Student: This site mixes oily and aromatic side chains with polar and charged ones, mostly on helices. How can a minibinder cover the oily parts without leaving buried polar groups unpaired?

The target is a Lactobacillaceae prebacteriocin: MTEENSEILLNKMSKAYMDPEVEKIPELKKILLKHASELNENMSYIQVVTGLSNEISAYYLKHHSIPESVLNVYNHIKSEVRSGKIDADEMRKHALAAGILSFPINFGSL

The starting binder is: VIYISKKQLLNILINTFNYYFLFKSPDDDDDPEVVLLNMKRAKRIVRRLERRLEYYMRKGKIKLQ

Structure prediction before any mutation:
Amino acid sequence: MTEENSEILLNKMSKAYMDPEVEKIPELKKILLKHASELNENMSYIQVVTGLSNEISAYYLKHHSIPESVLNVYNHIKSEVRSGKIDADEMRKHALAAGILSFPINFGSL
Amino acid sequence: VIYISKKQLLNILINTFNYYFLFKSPDDDDDPEVVLLNMKRAKRIVRRLERRLEYYMRKGKIKLQ
């Protein structure tokens, strides 16, 4: 079930939170603490990982850099998506709903 | 004319980045340099989308609220 997945993810997030590089970045500390709290409070795993991945992506797009410990958290989520532990279609549905997308985007021309 | 907020614009860019990194990039992720390369590739796609949206804004087809 999701309990073993959340323990692994929480461990990686805790290591990132204690990283000296991250300690100097309040924005990342807030992101890590918020989503660790959600995992502890019985929020659905897919909702938590969707929000966490969104905030890490936003951080990277804004700052163009990412501490390796936070990269490890983000890459762990990717590994769970690619192995099927996280349902990719469900995660995309949560991401789109959270974004409230009303704009048609045509990706076929890329 | 399509009206979008700044928040909606940012969410479009974030969702695009996640799609191309989490769902479309290669699985071979043990090397931090490879992982960062894949993140840079996803960012390039996002930059292309930004330029297209800017073009539509200049043409008046998209307006920020």

Tutor: Every structure and outcome here is computed, not measured. The binder's first helix lies along target N54, Y74 and R92, a loop passes target K78 and R82, and its second helix meets target Y60, L61 and L71. Each mutant is compared with the parent sequence, the best so far, and changes always refer to the binder.

Student: What happens with I14->E/D27->I/L53->F?

Tutor: The calculation strongly disfavors it. In the parent, first-helix I14 rests against target N54 and A58, loop residue D27 pairs with target R82, and second-helix L53 touches target F103. Burying a charge or losing the salt bridge could be costly, but no reliable pose emerges to tell us.

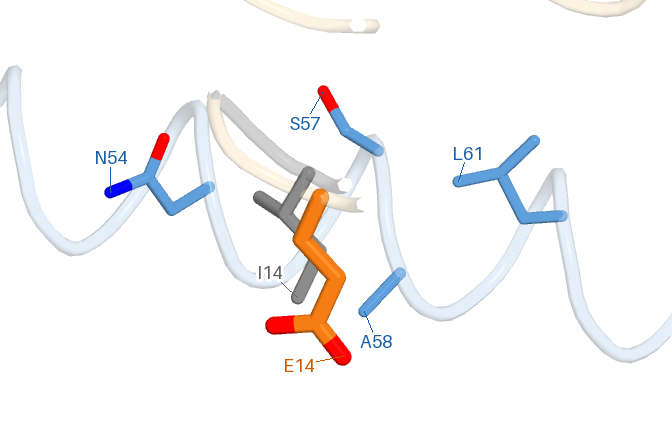
Close-up of I14->E near target N54, S57, A58 and L61, with the old side chain gray, the new orange and the target blue. Here and below, any dashes link polar atoms that lie close in one sampled model; the discussion ignores those that don't recur across predictions.

Student: And F21->P/L22->Y/L49->E?

Tutor: Predicted binding is much weaker, with no trustworthy pose. First-helix F21 and L22 both lay against target Y74 and K78, while second-helix L49 only grazed the target. Proline may disrupt the helix, though the changes cannot be separated.

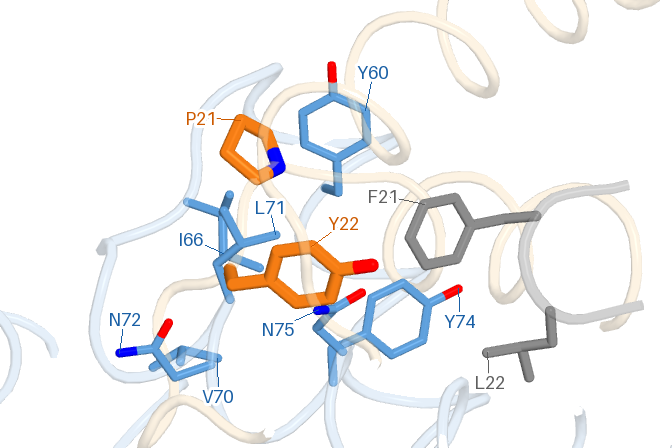
L22->Y/F21->P laid onto the parent's pose, with target L71, Y74 and N75.

Student: What about I14->V/V46->I?

Tutor: It is predicted to impair binding. V14 still meets target N54 and A58, and second-helix I46 still meets target L61. Binder P26 loses a backbone hydrogen bond to target K78, but the local contacts offer no explanation.

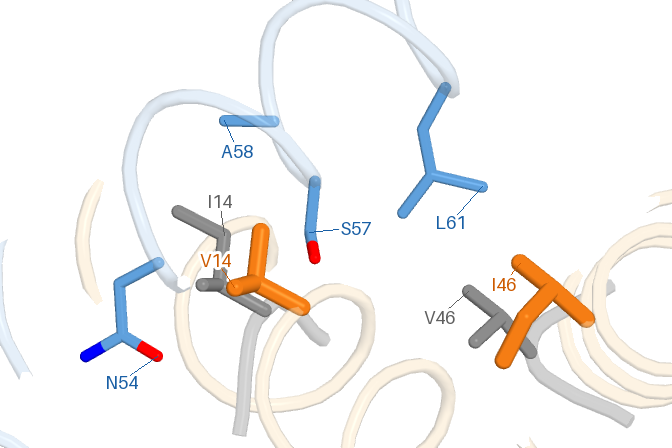
I14->V/V46->I beside target N54, A58 and L61.

Student: How does F23->M/S25->L/L53->I fare?

Tutor: The calculation favors it, so it becomes the parent sequence. At the first helix's end, M23 keeps phenylalanine's contacts with target V81, A88 and M91, though not R92; its flexibility may suit that hollow. In the loop, L25 gives up serine's hydrogen bond to target K78 but retains the backbone bond to R82. Position 53 shifts from target F103 to F107. No single change can claim the credit.

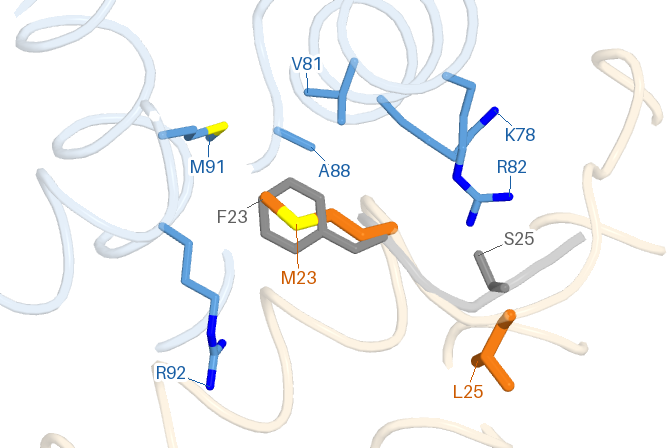
F23->M/S25->L among target K78, V81, R82, A88, M91 and R92.

Student: And I4->L/I14->V/K43->E?

Tutor: Predicted binding is essentially unchanged, so the parent stays. In the first strand, L4 reaches target F103, where isoleucine only brushed I105. V14 keeps its partners. Second-helix E43, like lysine, lies against target Y60 and hydrogen-bonds to H64, suggesting that the charge's sign matters little.

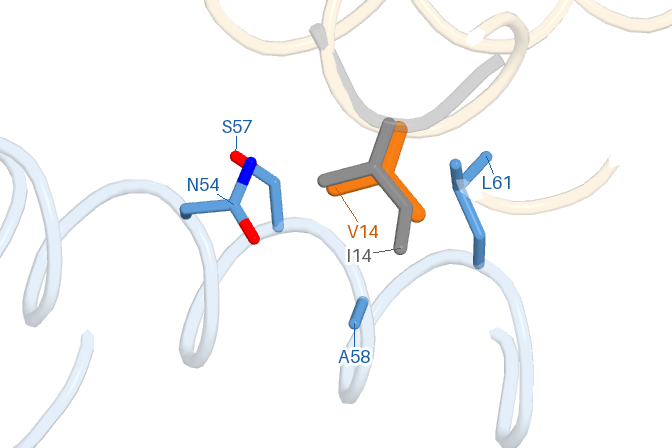
I14->V beside target N54, S57, A58 and L61.

Student: What does I12->V/Y20->F do?

Tutor: The calculation shows no real preference. Within the first helix, V12 touches target F103 where isoleucine had no steady partner. Position 20 merely skims target R82, with or without its hydroxyl.

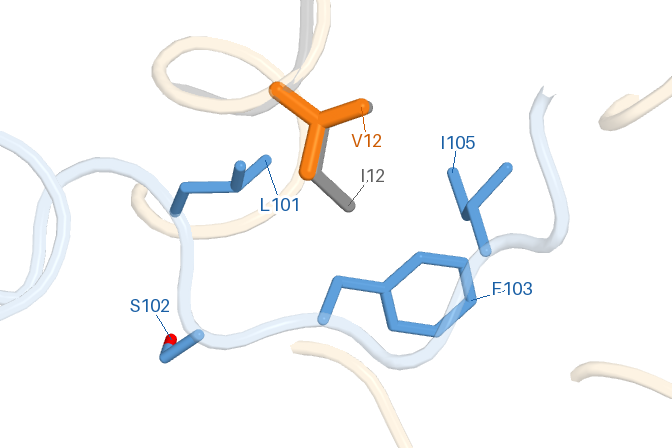
I12->V near target L101, S102, F103 and I105.

Student: And Y3->M?

Tutor: It is predicted to be neutral. Neither side chain at this first-strand position makes lasting contact with the target.

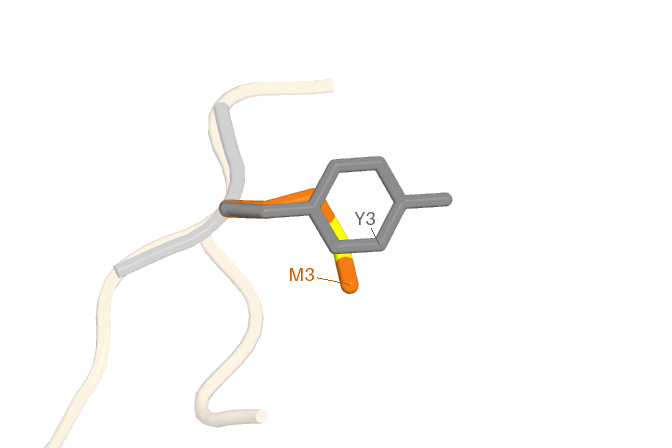
Y3->M, with no target residue close enough to draw.

Student: How about F17->A?

Tutor: This is predicted to impair binding severely, leaving no dependable pose. From the first helix, F17 nestles among target S57, Y60, L61 and Y74. A methyl group presumably cannot fill that largely aromatic and oily pocket, and this lone change marks the ring as an anchor.

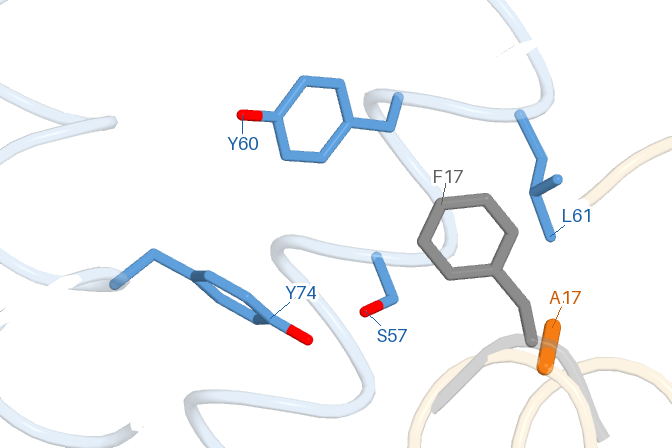
F17->A amid target S57, Y60, L61 and Y74.

Student: And I4->W?

Tutor: Predicted binding hardly moves. Tryptophan lies against target F107, whereas isoleucine grazed I105, so extra bulk on this strand apparently earns little.

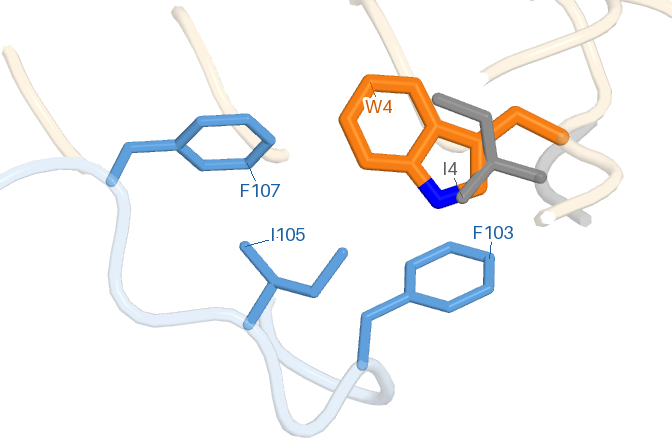
I4->W near target F103, I105 and F107.

Student: What about I2->L/L13->I/I14->V?

Tutor: The calculation rates it level with the parent. First-strand L2 adds target F103 and P104 to isoleucine's contact with I105. First-helix position 13 still skims target L61, and V14 holds its contacts. Valine's repeated tolerance hints that V46->I caused the earlier setback, although the parent differed then.

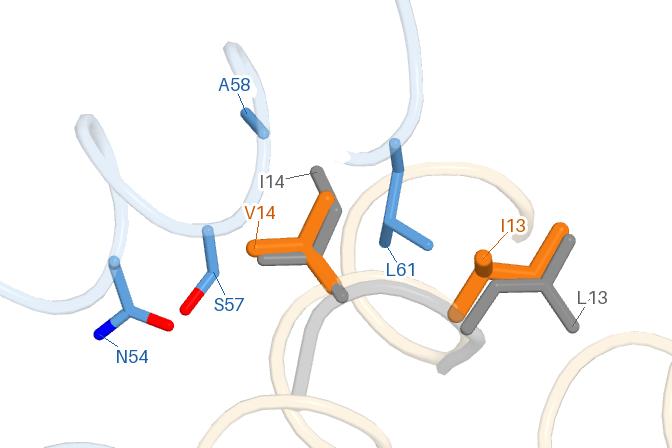
I14->V/L13->I beside target N54, A58 and L61.

Student: And V35->A?

Tutor: It is predicted to improve binding and is carried forward. This second-helix position touches target L71 before and after. Binder M39 gains contact with target I66, although some polar contacts elsewhere disappear. Alanine favors helices and may let this one settle closer.

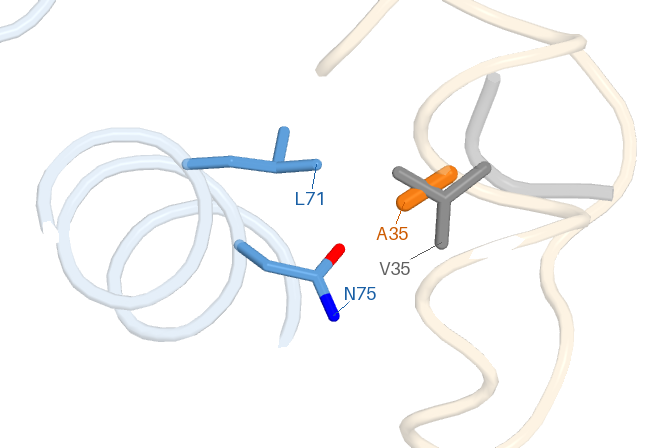
V35->A beside target L71 and N75.

Student: What comes of F21->G/K40->R/K43->M?

Tutor: It is heavily disfavored by the calculation. G21 scarcely reaches target Y74 and K78, which phenylalanine covered, and binder F17 also loses target Y74. In the second helix, position 40 remains marginal, while M43 rests on target Y60, L61 and H64 without lysine's hydrogen bond. The missing ring is a plausible cause, though not isolated.

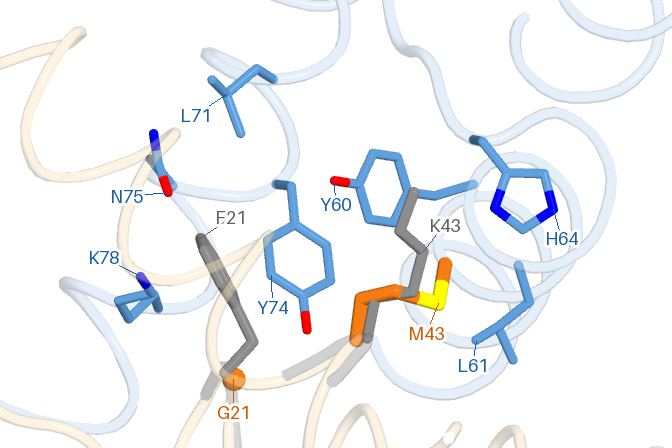
K43->M/F21->G with target Y60, L61, H64, Y74 and K78.

Student: And F21->L/V46->A?

Tutor: Predicted binding is far weaker. L21 keeps target Y74 but no longer packs against K78, and binder F17 again loses target Y74. A46 lets go of target L61. Either smaller side chain might leave a gap.

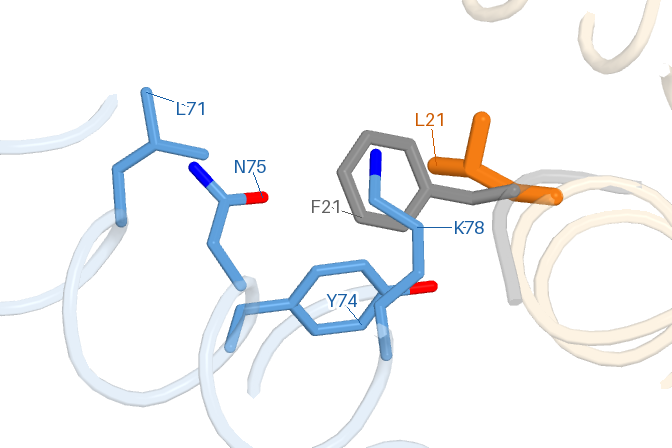
F21->L near target L71, Y74, N75 and K78.

Student: What about reverting with L25->S?

Tutor: The calculation finds little difference, so leucine stays. Serine regains its hydrogen bond to target K78, and the backbone still bonds to R82. This suggests that the earlier gain owed more to M23 or I53.

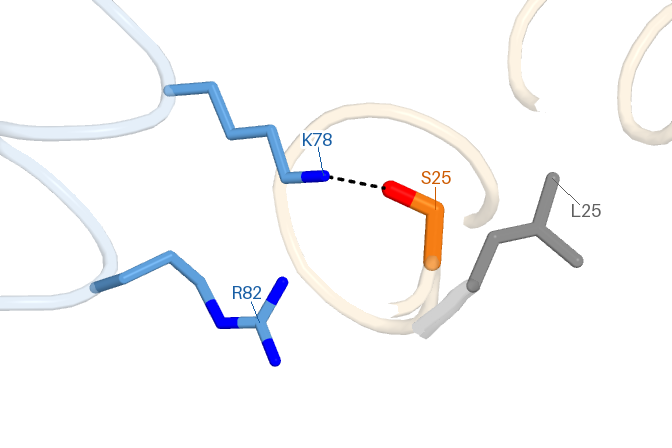
L25->S beside target K78 and R82.

Student: And L10->E/N38->Y?

Tutor: Predicted binding is stronger, making this the parent sequence. First-helix position 10 has no steady target contact either way. Second-helix Y38 just brushes target K78, where asparagine had no partner, and the backbones of binder F21 and P26 gain hydrogen bonds to that lysine. Tyrosine may steady this region, or glutamate may suit an exposed position; neither is isolated.

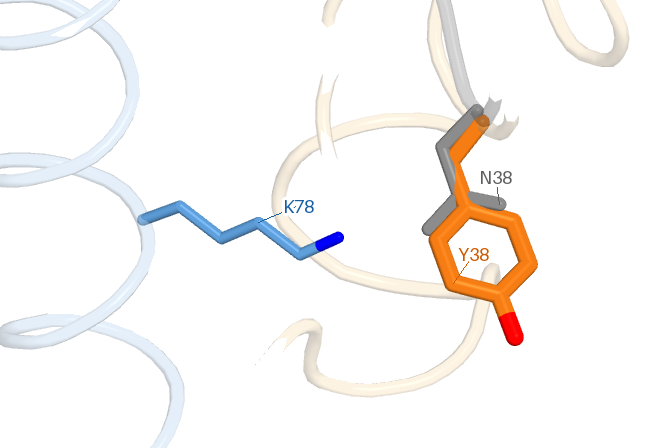
N38->Y near target K78.

Student: How does N11->K/I14->A/F21->L do?

Tutor: It is predicted to impair binding greatly. First-helix K11 leans on target I100, which asparagine only grazed, but A14 loses target N54 and L21 loses K78. Once more binder F17 parts from target Y74. That recurring loss suggests F21 helps seat its neighboring ring, although F21 is never changed alone.

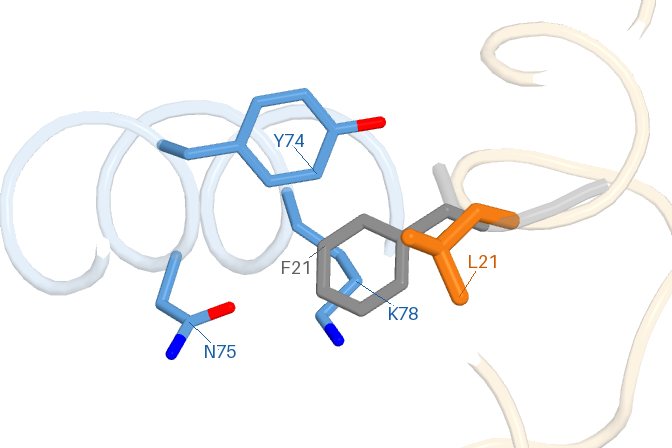
F21->L beside target Y74, N75 and K78.

Student: And L25->S in this parent?

Tutor: Here it is disfavored by the calculation. Serine again bonds to target K78, but binder N15 loses target I100 and L101, and binder N18 trades a hydrogen bond with target S53 for one with N54. The local contacts don't explain the setback; the effect seems to depend on the surrounding sequence.

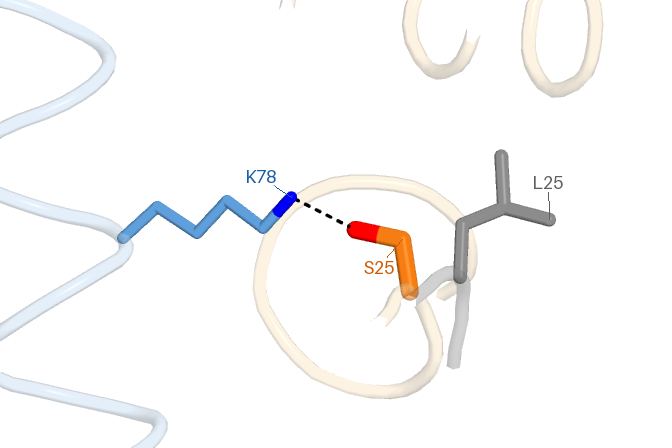
L25->S beside target K78.

Student: Which design comes out best overall?

Tutor: The one carrying L10->E/F23->M/S25->L/V35->A/N38->Y/L53->I. Its modelled interface is confident, and its predicted binding is much stronger than the starting binder's.

Its sequence is: VIYISKKQLENILINTFNYYFLMKLPDDDDDPEVALLYMKRAKRIVRRLERRIEYYMRKGKIKLQ

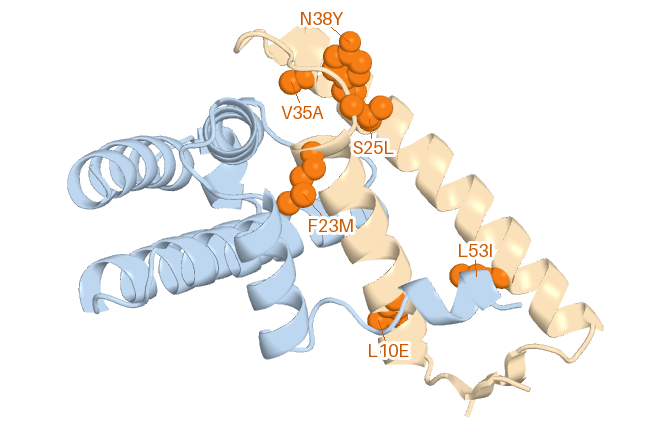
The final complex, with the target pale blue, the binder pale orange and side chains that differ from the start as orange spheres.

Student: So what does this target want from a binder?

Tutor: The predictions favor phenylalanines at binder positions 17 and 21, both against target Y74. Around them go oily side chains: isoleucine or valine at 14, leucine at 22, methionine at 23 and 39, valine at 46 and a small alanine at 35. Binder N15 and N18 supply hydrogen bonds to the target's polar groups, while the loop engages target K78 and R82, though N15, N18 and M39 are never varied. Position 43 appears to accept a long side chain of either charge, and the first strand tolerates several replacements.

The calculations argue against shrinking F17 and, less directly, against replacing F21, putting glutamate or alanine at 14, or resizing V46. They also caution against chasing hydrogen bonds: the one offered by serine at 25 brings no predicted gain.